# Mutating an antibody Fv against Mini-ribonuclease 3

The target is Mini-ribonuclease 3: MDVSILENIKDKFGLADIDANGYSPLTLAFIGDSVFDLVVKTVVVERANRSANILHRKTSRIVRAQSQAQMVKWFIEKGILSDEELAIYKRGRNAKSPTTAKNASVGDYRKATGLEALIGYLYLKNRTSRIVELIKTGMELTDE

The starting Fv, with its heavy and light chains each numbered sequentially: VH: QVQLVQSGAEVKKPGSSVKVSCKASGYTFTSAFIHWVRQAPGQGLEWMGWIDPDDGDTQYNEKFKGRVTITADKSTSTAYMELSSLRSEDTAVYYCARTHDGWRYWGQGTTVTVSS VL: DIQMTQSPSSLSASVGDRVTITCKASQNVNDYLAWYQQKPGKAPKSLISSATKLQSGVPSRFSGSGSGTDFTLTISSLQPEDFATYFCQQEGINTLTFGQGTKVEIK

Predicted starting complex, target first:
């Protein structure tokens, strides 16, 4: 029986258990960016085996800050975030970031960082089913 | 218990503006969106926009973009909707509503009459 | 924008009748559809969210069904207090659209 990626990493690298609440919101967003990306890429590849350029374009449209901002607005509208989750999101959204907005408004960038912080938090708490559930709900909003 | 209380009825002339208030109580004001919806006499419901009171972010129905401004004041737990350049077609009852898995909480409505 | 088309626009029924109201979306909305009841002079009241989720305090004679583009509100045994107008609504964040309404009159 295979254990989670998190458990395997901790075991093979000899890492101590870590209180996810002890990380800064930007650290959580750093890891959550990759976790979000992994889930989205898995879904995109499994739906259709296309050229790398098409897969990359589809993935980029979903993971960009504007789309992530819309997903978290949707979660708030539906009221599906717990108080704990909402608090983590707000910490990430409100964190001071050295990164300048590129193709997104400052508000969209901040919301995207908040969502990534939430995903990173859930990952470090090994709440994989919740991560997939949230991303699936968010992708339903952005599907055309 | 959650309650949304709106300001009183207004009579306005064409070309003027109206600002309707929606005071929230019974929950954390910044935890949910406030929507604004109107209903002209004998007509259906028309969504105007929403605000996130936590950060001031808004979304407007494109039909009203440029004429509608939605704001929120955290210190008084009050949302506002201002509609400018009023026309007779803007005569309606204006409602605020709080989001949470369906819009279970609505204000009592504010009648705005625009007479020429 | 997503158009929401209700039918019928009005109906008359007797107490105890089964009443069915339909709502058709112009494109797929998954299960993101709500139903509201409105009595004259009153704000709308939420009945159902997410196509099938009955709201707290709403009598069990109300039920919702459907997904994608075709949705139904059913009142299994009409009561005198069910005289009202019923609206469906596409749930969303960029645009939100209501159906035109169905007026239910008691014979």
């Amino acid at each position: 029986m295979d254990v989670s990626i998190l458990e395997n990493i901790k075991d093979k690298f000899g890492l101590a258990d870590i209180d996810a609440n002890g990380y800064s919101p930007l650290t959580l967003a750093f890891i959550g960016d990759s976790v979000f990306d992994l889930v989205v890429k898995t879904v995109v590849v499994e739906r259709a085996n296309r050229s790398a350029n098409i897969l990359h374009r589809k993935t980029s449209r979903i993971v960009r800050a504007q789309s992530q901002a819309q997903m978290v607005k949707w979660f708030i509208e539906k009221g599906i975030l717990s108080d704990e989750e909402l608090a983590i999101y707000k910490r990430g959204r409100n964190a001071k970031s050295p990164t300048t907005a590129k193709n997104a408004s400052v508000g969209d960038y901040r919301k995207a960082t908040g969502l990534e912080a939430l995903i990173g938090y859930l990952y470090l708490k090994n709440r994989t089913s919740r991560i997939v559930e949230l991303i699936k709900t968010g992708m339903e909003l952005t599907d055309e | 218990q959650v309650q949304l209380v709106q300001s009183g009825a207004e009579v306005k002339k064409p070309g003027s503006s109206v600002k309707v208030s929606c005071k929230a109580s019974g929950y954390t004001f910044t935890s949910a969106f406030i929507h604004w919806v109107r209903q002209a006499p004998g007509q259906g419901l028309e969504w105007m926009g929403w605000i996130d009171p936590d950060d001031g972010d808004t979304q407007y129905n494109e039909k009203f973009k440029g004429r509608v401004t939605i704001t929120a004041d955290k210190s008084t737990s009050t949302a506002y909707m201002e509609l400018s350049s009023l026309r007779s077609e803007d005569t309606a009852v204006y409602y605020c509503a709080r989001t949470h898995d369906g819009w279970r909480y609505w204000g009592q409505g504010t009648t705005v009459t625009v007479s020429s | 924008d997503i158009q929401m088309t209700q039918s019928p626009s009005s109906l008359s029924a007797s107490v105890g009748d089964r009443v069915t109201i339909t709502c058709k979306a112009s494109q797929n909305v998954n299960d993101y559809l709500a139903w509201y009841q409105q009595k004259p002079g009153k704000a709308p009241k939420s009945l159902i969210s997410s196509a099938t989720k009955l709201q707290s305090g709403v009598p069990s004679r109300f039920s919702g069904s459907g997904s994608g583009t075709d949705f139904t509100l059913t009142i299994s045994s009409l009561q005198p207090e069910d005289f009202a107008t019923y609206f469906c609504q596409q749930e969303g964040i960029n645009t939100l659209t209501f159906g035109q309404g169905t007026k239910v009159e008691i014979k």

Every structure and binding effect described here is computed rather than measured.

Candidate 1. Under three light mutations, aspartate 31 to lysine, tyrosine 32 to tryptophan and threonine 52 to serine, the interface is predicted to become far stronger. Light Tyr32 lies against target Trp74 and Glu140 and hydrogen bonds to the latter, whereas tryptophan spans target Trp74, Lys78 and Thr137. Heavy Asp101 also gains a backbone hydrogen bond with target Lys78. Light positions 31 and 52 make no lasting contact before or after, so the broader ring is the likeliest cause, although it is not tested alone. All three mutations pass into the running best.

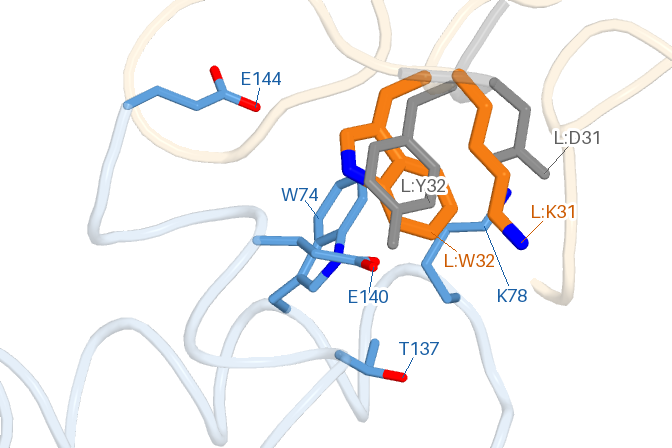
Light tyrosine 32 to tryptophan and aspartate 31 to lysine, with old side chains in gray, new ones in orange, and target residues including Trp74, Lys78 and Glu140 in blue. Here and below, any dashes link polar atoms that lie close in one sampled model; the text goes by what most predictions agree on, which may be fewer bonds.

Candidate 2. Introduced into the binder, light tryptophan 32 to phenylalanine gives a predicted affinity that is severely compromised. The smaller ring keeps target Trp74 but trades target Lys78 and Thr137 for Glu140 and Leu141. Hydrogen bonds from heavy Thr99, light Ser50 and light Asn94 disappear, and gains such as a salt bridge from light Lys31 to target Glu140 do not compensate. An aromatic ring alone seems insufficient here, and tryptophan stays.

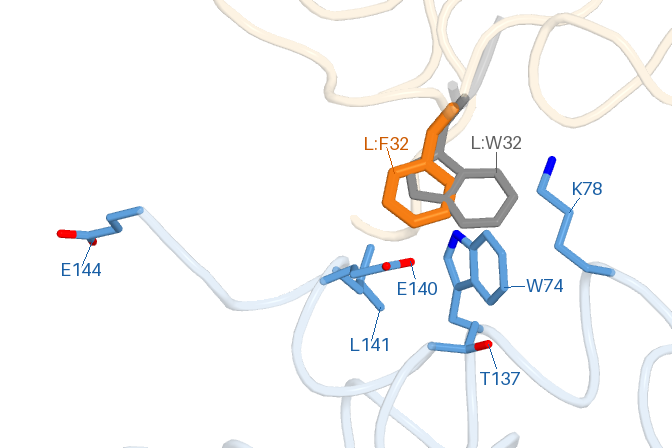
Light tryptophan 32 to phenylalanine, with target Trp74, Lys78, Thr137, Glu140 and Leu141.

Candidate 3. Once heavy aspartate 52 to methionine is introduced, the Fv is modelled as neither a tighter nor a weaker binder. Aspartate only grazes target Ile76 and Arg93, while methionine settles against Ile76. Hydrogen bonds appear elsewhere, but heavy Asp55 and Asp57 lose salt bridges to target Lys111 and Lys73, respectively. The gains and losses plausibly cancel, and the mutation is not kept.

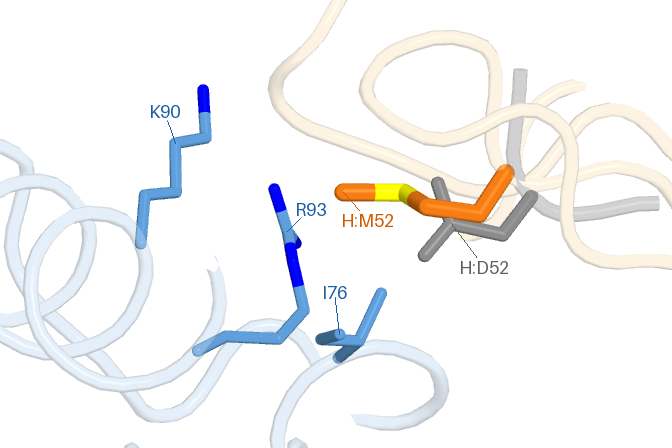
Heavy aspartate 52 to methionine, with target Ile76, Lys90 and Arg93.

Candidate 4. Combining heavy phenylalanine 33 to tyrosine, light tryptophan 32 to leucine and light glycine 92 to serine is likely a large setback. Heavy Tyr33 keeps the old ring's partners, and light Ser92 moves into contact with target Trp74. Light Leu32 touches target Trp74 and Leu141 but gives up Lys78 and Thr137, while heavy Trp50, Asp55 and Asp57 also lose contacts. Removing the indole is a reasonable suspect given candidate 2, but the three effects cannot be separated. The running best stands.

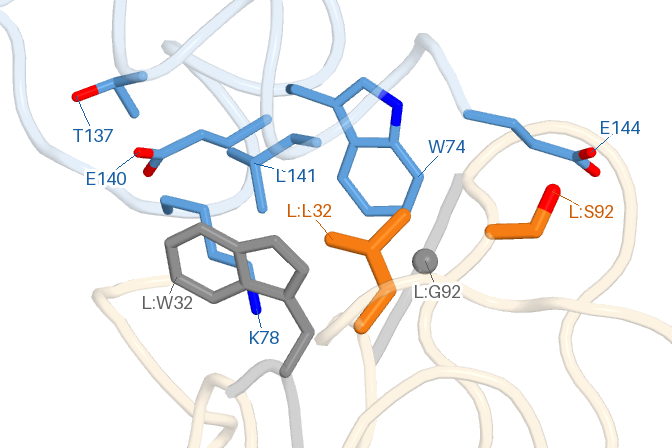
Light tryptophan 32 to leucine and glycine 92 to serine, with target Trp74, Lys78, Thr137 and Leu141.

Candidate 5. Mutating heavy serine 31 to phenylalanine, heavy aspartate 101 to tyrosine and light asparagine 30 to aspartate leaves the predicted hold on the target far looser than that of the running best. Beforehand, heavy Asp101 in CDR-H3 forms a salt bridge with target Lys78, light Asn30 hydrogen bonds to the backbone of target Glu140, and heavy Ser31 skims target Ile76 and Leu86. The candidate cannot be placed reliably, so its new contacts are unknown. Losing the charge pair may contribute, and the set is dropped.

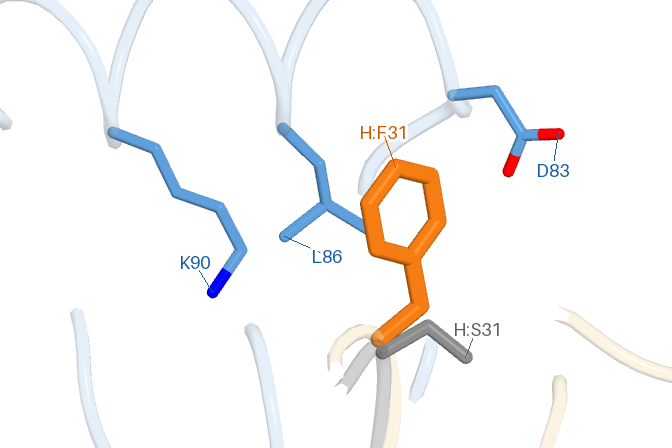
Heavy serine 31 to phenylalanine, with target Asp83, Leu86 and Lys90.

Candidate 6. Under heavy glycine 102 to tryptophan, the interface is expected to become weaker. This CDR-H3 glycine hardly reaches target Lys78, whereas tryptophan rests against it, so the contacts do not explain the decline. Glycine permits backbone shapes that other residues resist, and the loop may need that freedom. Glycine is retained.

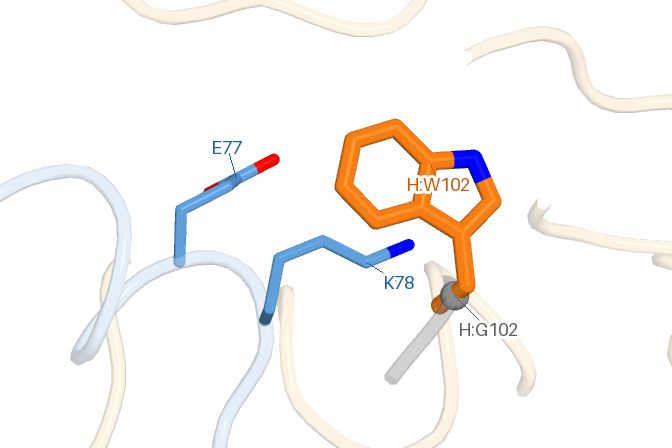
Heavy glycine 102 to tryptophan, with target Glu77 and Lys78.

Candidate 7. Introduced together, heavy aspartate 54 to asparagine, heavy aspartate 101 to alanine and light asparagine 94 to histidine give a computed affinity that is badly compromised. In the running best, heavy Asp54 pairs with target Lys90 and Arg93, heavy Asp101 pairs with target Lys78, and light Asn94 hydrogen bonds to target Gln70. No dependable complex emerges afterward. Neutralizing acids that face positive side chains is a plausible cost, and none of the mutations is kept.

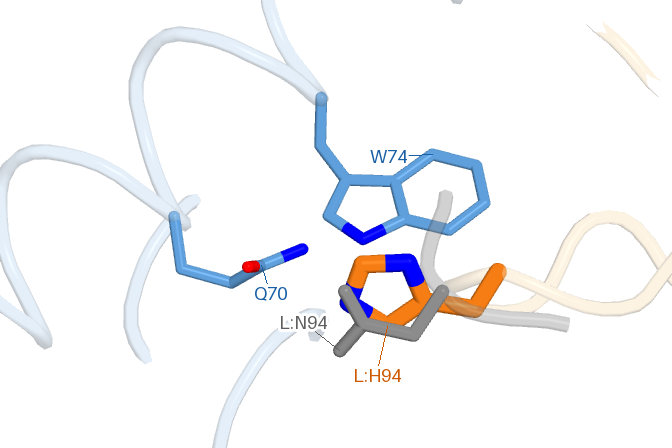
Light asparagine 94 to histidine, with target Gln70 and Trp74.

Candidate 8. Once heavy phenylalanine 33 to tyrosine is introduced alone, the Fv is predicted to become a tighter binder. Both rings sit in CDR-H1 against target Lys73, Ile76 and Glu77, so the contacts offer no clear reason. The hydroxyl may suit these partly charged surroundings while the ring preserves the packing. This candidate becomes the running best. It also suggests that the loss in candidate 4 comes from the light mutations or from the combination, showing how a group can hide a useful change.

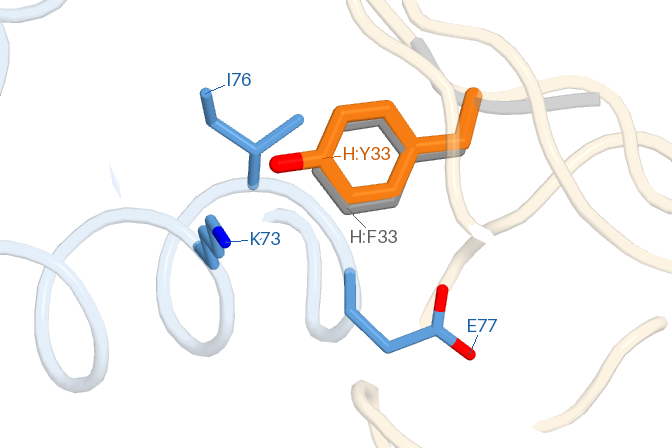
Heavy phenylalanine 33 to tyrosine, with target Lys73, Ile76 and Glu77.

Candidate 9. The heavy combination of histidine 35 to asparagine, tryptophan 50 to proline and aspartate 54 to arginine is likely a major setback. It replaces a hydrogen bond partner of target Glu77, a ring lying against target Lys73, and an acid paired with target Lys90 and Arg93. The resulting binding mode is uncertain. Arginine could repel that basic patch and proline could distort the heavy chain's strand, but neither effect is isolated. The running best is unchanged.

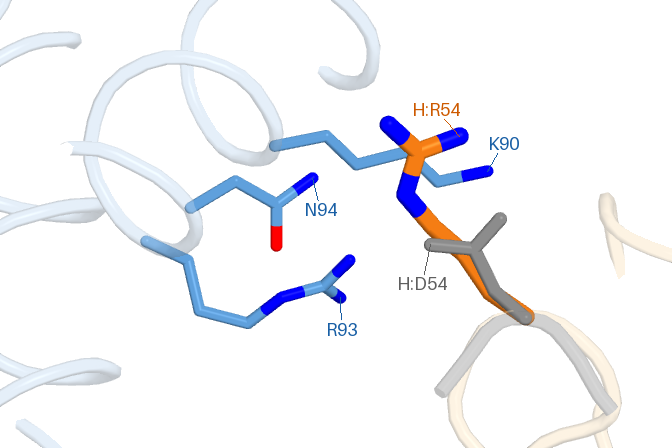
Heavy aspartate 54 to arginine, with the variant laid onto the earlier design's pose beside target Lys90, Arg93 and Asn94.

Candidate 10. Changing heavy aspartate 101 to glycine, light serine 50 to glycine and light glycine 92 to tyrosine leaves the modelled grip much looser. Heavy Asp101 and light Ser50 both engage target Lys78, by salt bridge and hydrogen bond respectively, and glycine has no side chain for either job. Tyrosine may also crowd the spot where light Gly92 brushes target Trp74. Without a trustworthy model of the complex these remain inferences, and the candidate is set aside.

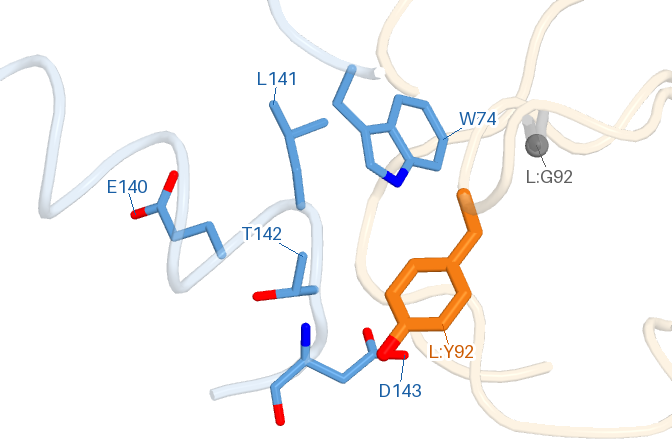
Light glycine 92 to tyrosine, with the variant overlaid on the earlier design's pose near target Trp74, Glu140 and Leu141.

Candidate 11. Under heavy aspartate 55 to glutamate, the interface is predicted to become far weaker. In the running best, this CDR-H2 aspartate lies against target Arg93 and forms a salt bridge with it. Glutamate keeps both interactions and adds a bridge to target Arg110, but light Trp32 loses a hydrogen bond that it now makes to the backbone of target Glu140. The longer side chain may nudge the whole Fv, although the contacts hardly explain so large a drop. Aspartate stays.

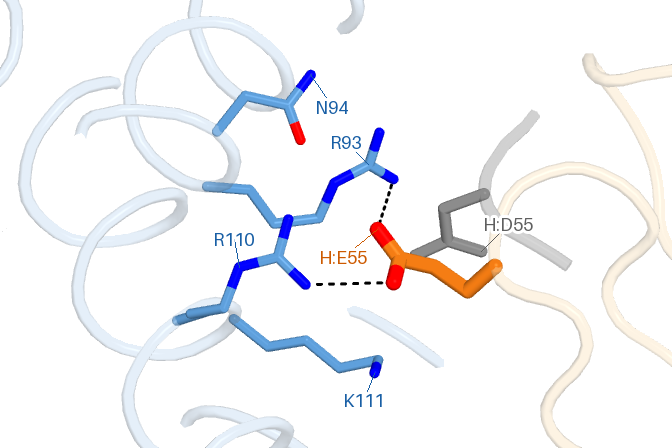
Heavy aspartate 55 to glutamate, with target Arg93, Arg110 and Lys111.

Candidate 12. Introduced into the heavy chain, alanine 32 to proline, tyrosine 33 to isoleucine and aspartate 55 to valine give an expected affinity that is greatly reduced. Heavy Ala32 makes only glancing contact with target Ile76, but heavy Tyr33 covers target Lys73, Ile76 and Glu77, and heavy Asp55 pairs with target Arg93. The new residues cannot be positioned with confidence. Losing the ring, losing the charge or stiffening CDR-H1 could each matter, and all three mutations are discarded.

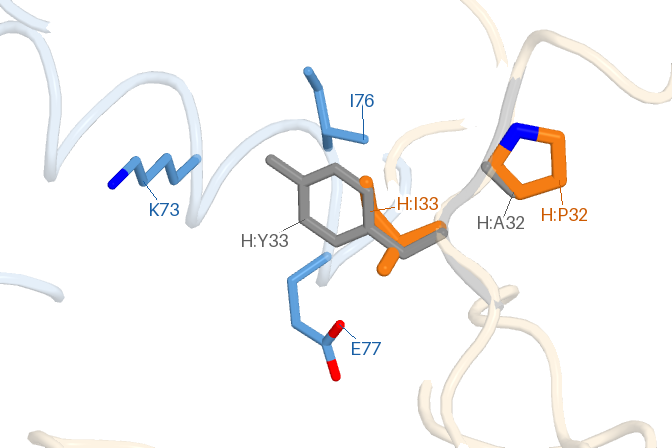
Heavy tyrosine 33 to isoleucine and alanine 32 to proline, with the variant laid onto the earlier design's pose beside target Lys73, Ile76 and Glu77.

Candidate 13. Once heavy threonine 99 to isoleucine is introduced, the Fv is computed to be a much weaker binder. Both residues touch target Glu77, but isoleucine offers only hydrocarbon to that acid, which may favor a polar neighbor. Heavy Asp52 gains salt bridges to target Arg93 and Lys111, while heavy Thr30 and Asp54 lose contacts with target Lys90 and heavy Asp101 loses its packing against target Lys78. As in candidate 11, extra salt bridges do not ensure a better prediction. Threonine is kept.

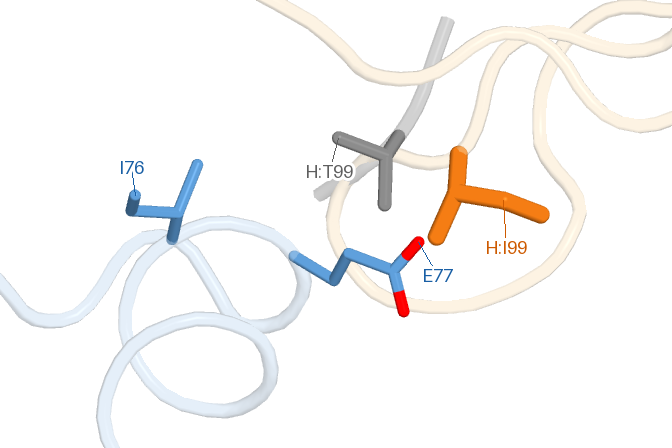
Heavy threonine 99 to isoleucine, with target Ile76 and Glu77.

Candidate 14. The heavy set of threonine 30 to arginine, alanine 32 to proline and tyrosine 33 to valine is likely a severe setback. Heavy position 30 loses its backbone hydrogen bond to target Lys90, the proline finds no stable partner, and valine reaches target Ile76 and Glu77 but not Lys73. The Fv shifts, parting heavy Asp101 from target Lys78 and breaking the hydrogen bond from light Trp32 to target Glu140. CDR-H1 therefore seems to help seat the other loops. The set is not carried forward.

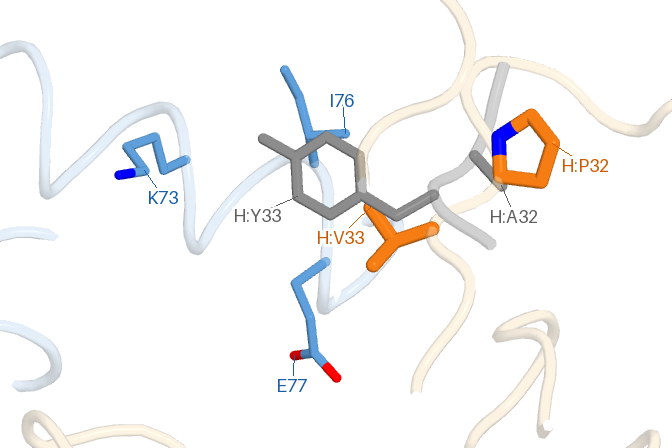
Heavy tyrosine 33 to valine and alanine 32 to proline, with target Lys73, Ile76 and Glu77.

Candidate 15. Mutating heavy aspartate 52 to isoleucine, heavy aspartate 57 to leucine and light lysine 31 to phenylalanine leaves the predicted hold far looser. Heavy Asp57 forms a salt bridge with target Lys111, while the other two original residues scarcely meet the target. No reliable arrangement is found for the candidate. Since heavy position 52 tolerates methionine in candidate 3, suspicion falls more on the lost bridge or the combined hydrophobic changes. The running best remains in place.

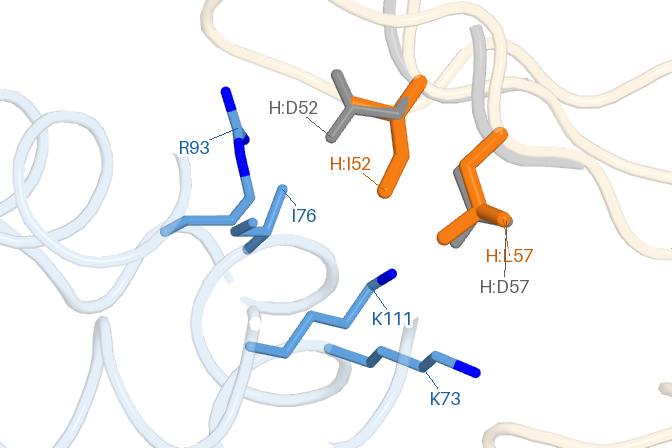
Heavy aspartate 57 to leucine and aspartate 52 to isoleucine, with the variant overlaid on the earlier design's pose near target Lys73, Ile76, Arg93 and Lys111.

Candidate 16. Under the heavy mutations aspartate 54 to tryptophan, threonine 99 to asparagine and aspartate 101 to glutamate, the modelled interface becomes far weaker. The Fv moves, and tryptophan exchanges the salt bridges with target Lys90 and Arg93 for packing against target Arg93, Arg110 and Lys111 and a hydrogen bond to target Asn94. Heavy Asn99 hydrogen bonds to target Glu77, but heavy Glu101 no longer pairs with target Lys78 despite keeping its charge. The new contacts apparently cannot replace the original charge pairs, and the candidate is dropped.

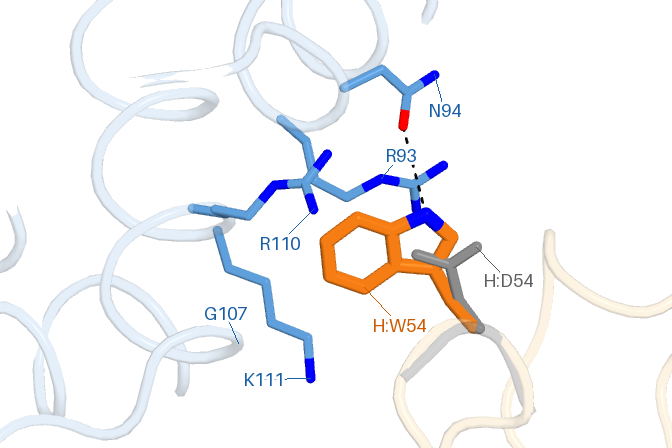
Heavy aspartate 54 to tryptophan, with the old binder laid onto the new pose beside target Arg93, Asn94, Arg110 and Lys111.

Candidate 17. Introduced together, heavy aspartate 57 to serine, light serine 49 to arginine and light asparagine 94 to glycine give a predicted affinity that is sharply reduced. They remove the side chains that engage target Lys111 and Gln70, and put a positive charge at a framework position close to target Lys78. Lost polar contacts and repulsion are both possible, but the complex is too uncertain to tell. None of the mutations is adopted.

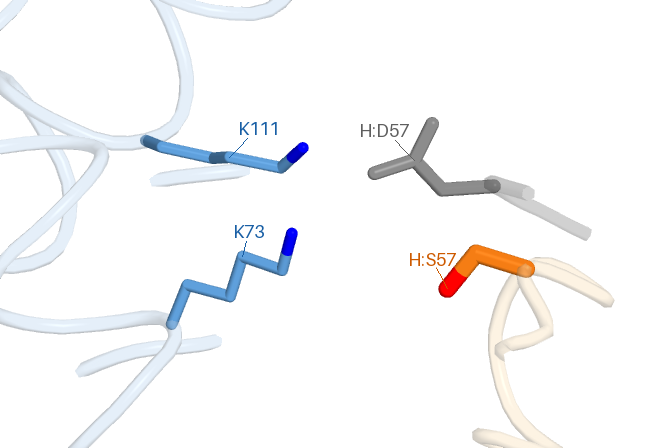
Heavy aspartate 57 to serine, with target Lys73 and Lys111.

The best design overall is candidate 8, which carries light Lys31, Trp32 and Ser52 together with heavy Tyr33. It is predicted to bind far better than the starting Fv, and its interface is modelled with confidence.

Its sequence is: VH: QVQLVQSGAEVKKPGSSVKVSCKASGYTFTSAYIHWVRQAPGQGLEWMGWIDPDDGDTQYNEKFKGRVTITADKSTSTAYMELSSLRSEDTAVYYCARTHDGWRYWGQGTTVTVSS VL: DIQMTQSPSSLSASVGDRVTITCKASQNVNKWLAWYQQKPGKAPKSLISSASKLQSGVPSRFSGSGSGTDFTLTISSLQPEDFATYFCQQEGINTLTFGQGTKVEIK

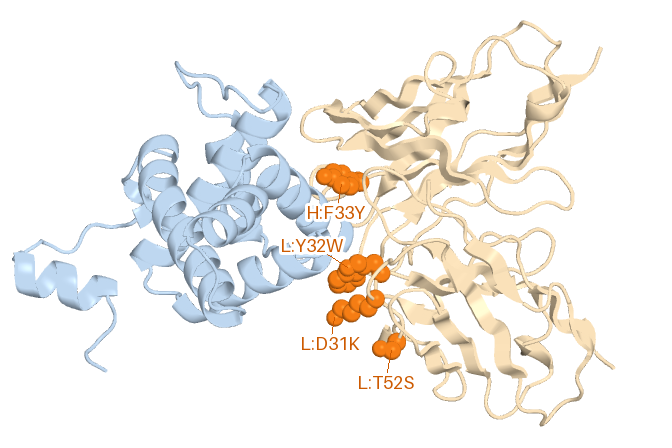
The whole final complex, with the target in pale blue, the binder in pale orange, and side chains that differ from the start as orange spheres.

Against this target, the predictions favor large aromatic side chains at two positions. At light position 32, tryptophan covers target Trp74, Lys78, Glu140 and Leu141 in the final model and does far better than phenylalanine. At heavy position 33, tyrosine outperforms phenylalanine over target Lys73, Ile76 and Glu77. Heavy Trp50 and light Ile93 supply further packing.

Around these rings, the predictions favor short acids facing the target's basic residues: heavy Asp54, Asp55 and Asp57 toward the patch of target Lys90, Arg93 and Lys111, and heavy Asp101, joined by light Glu91, toward target Lys78. Much of that evidence comes from grouped mutations, so it supports the pattern more firmly than any single residue. Target Glu77 appears to suit polar company, with hydrogen bonds from heavy His35 and Trp103 and heavy Thr99 alongside.

The predictions argue against shrinking either ring, stripping away the acids, lengthening heavy Asp55, placing isoleucine at heavy position 99 or filling heavy position 102 with tryptophan. They favor changes that preserve the existing charge pairs and the seating of both chains over changes that merely add a local contact.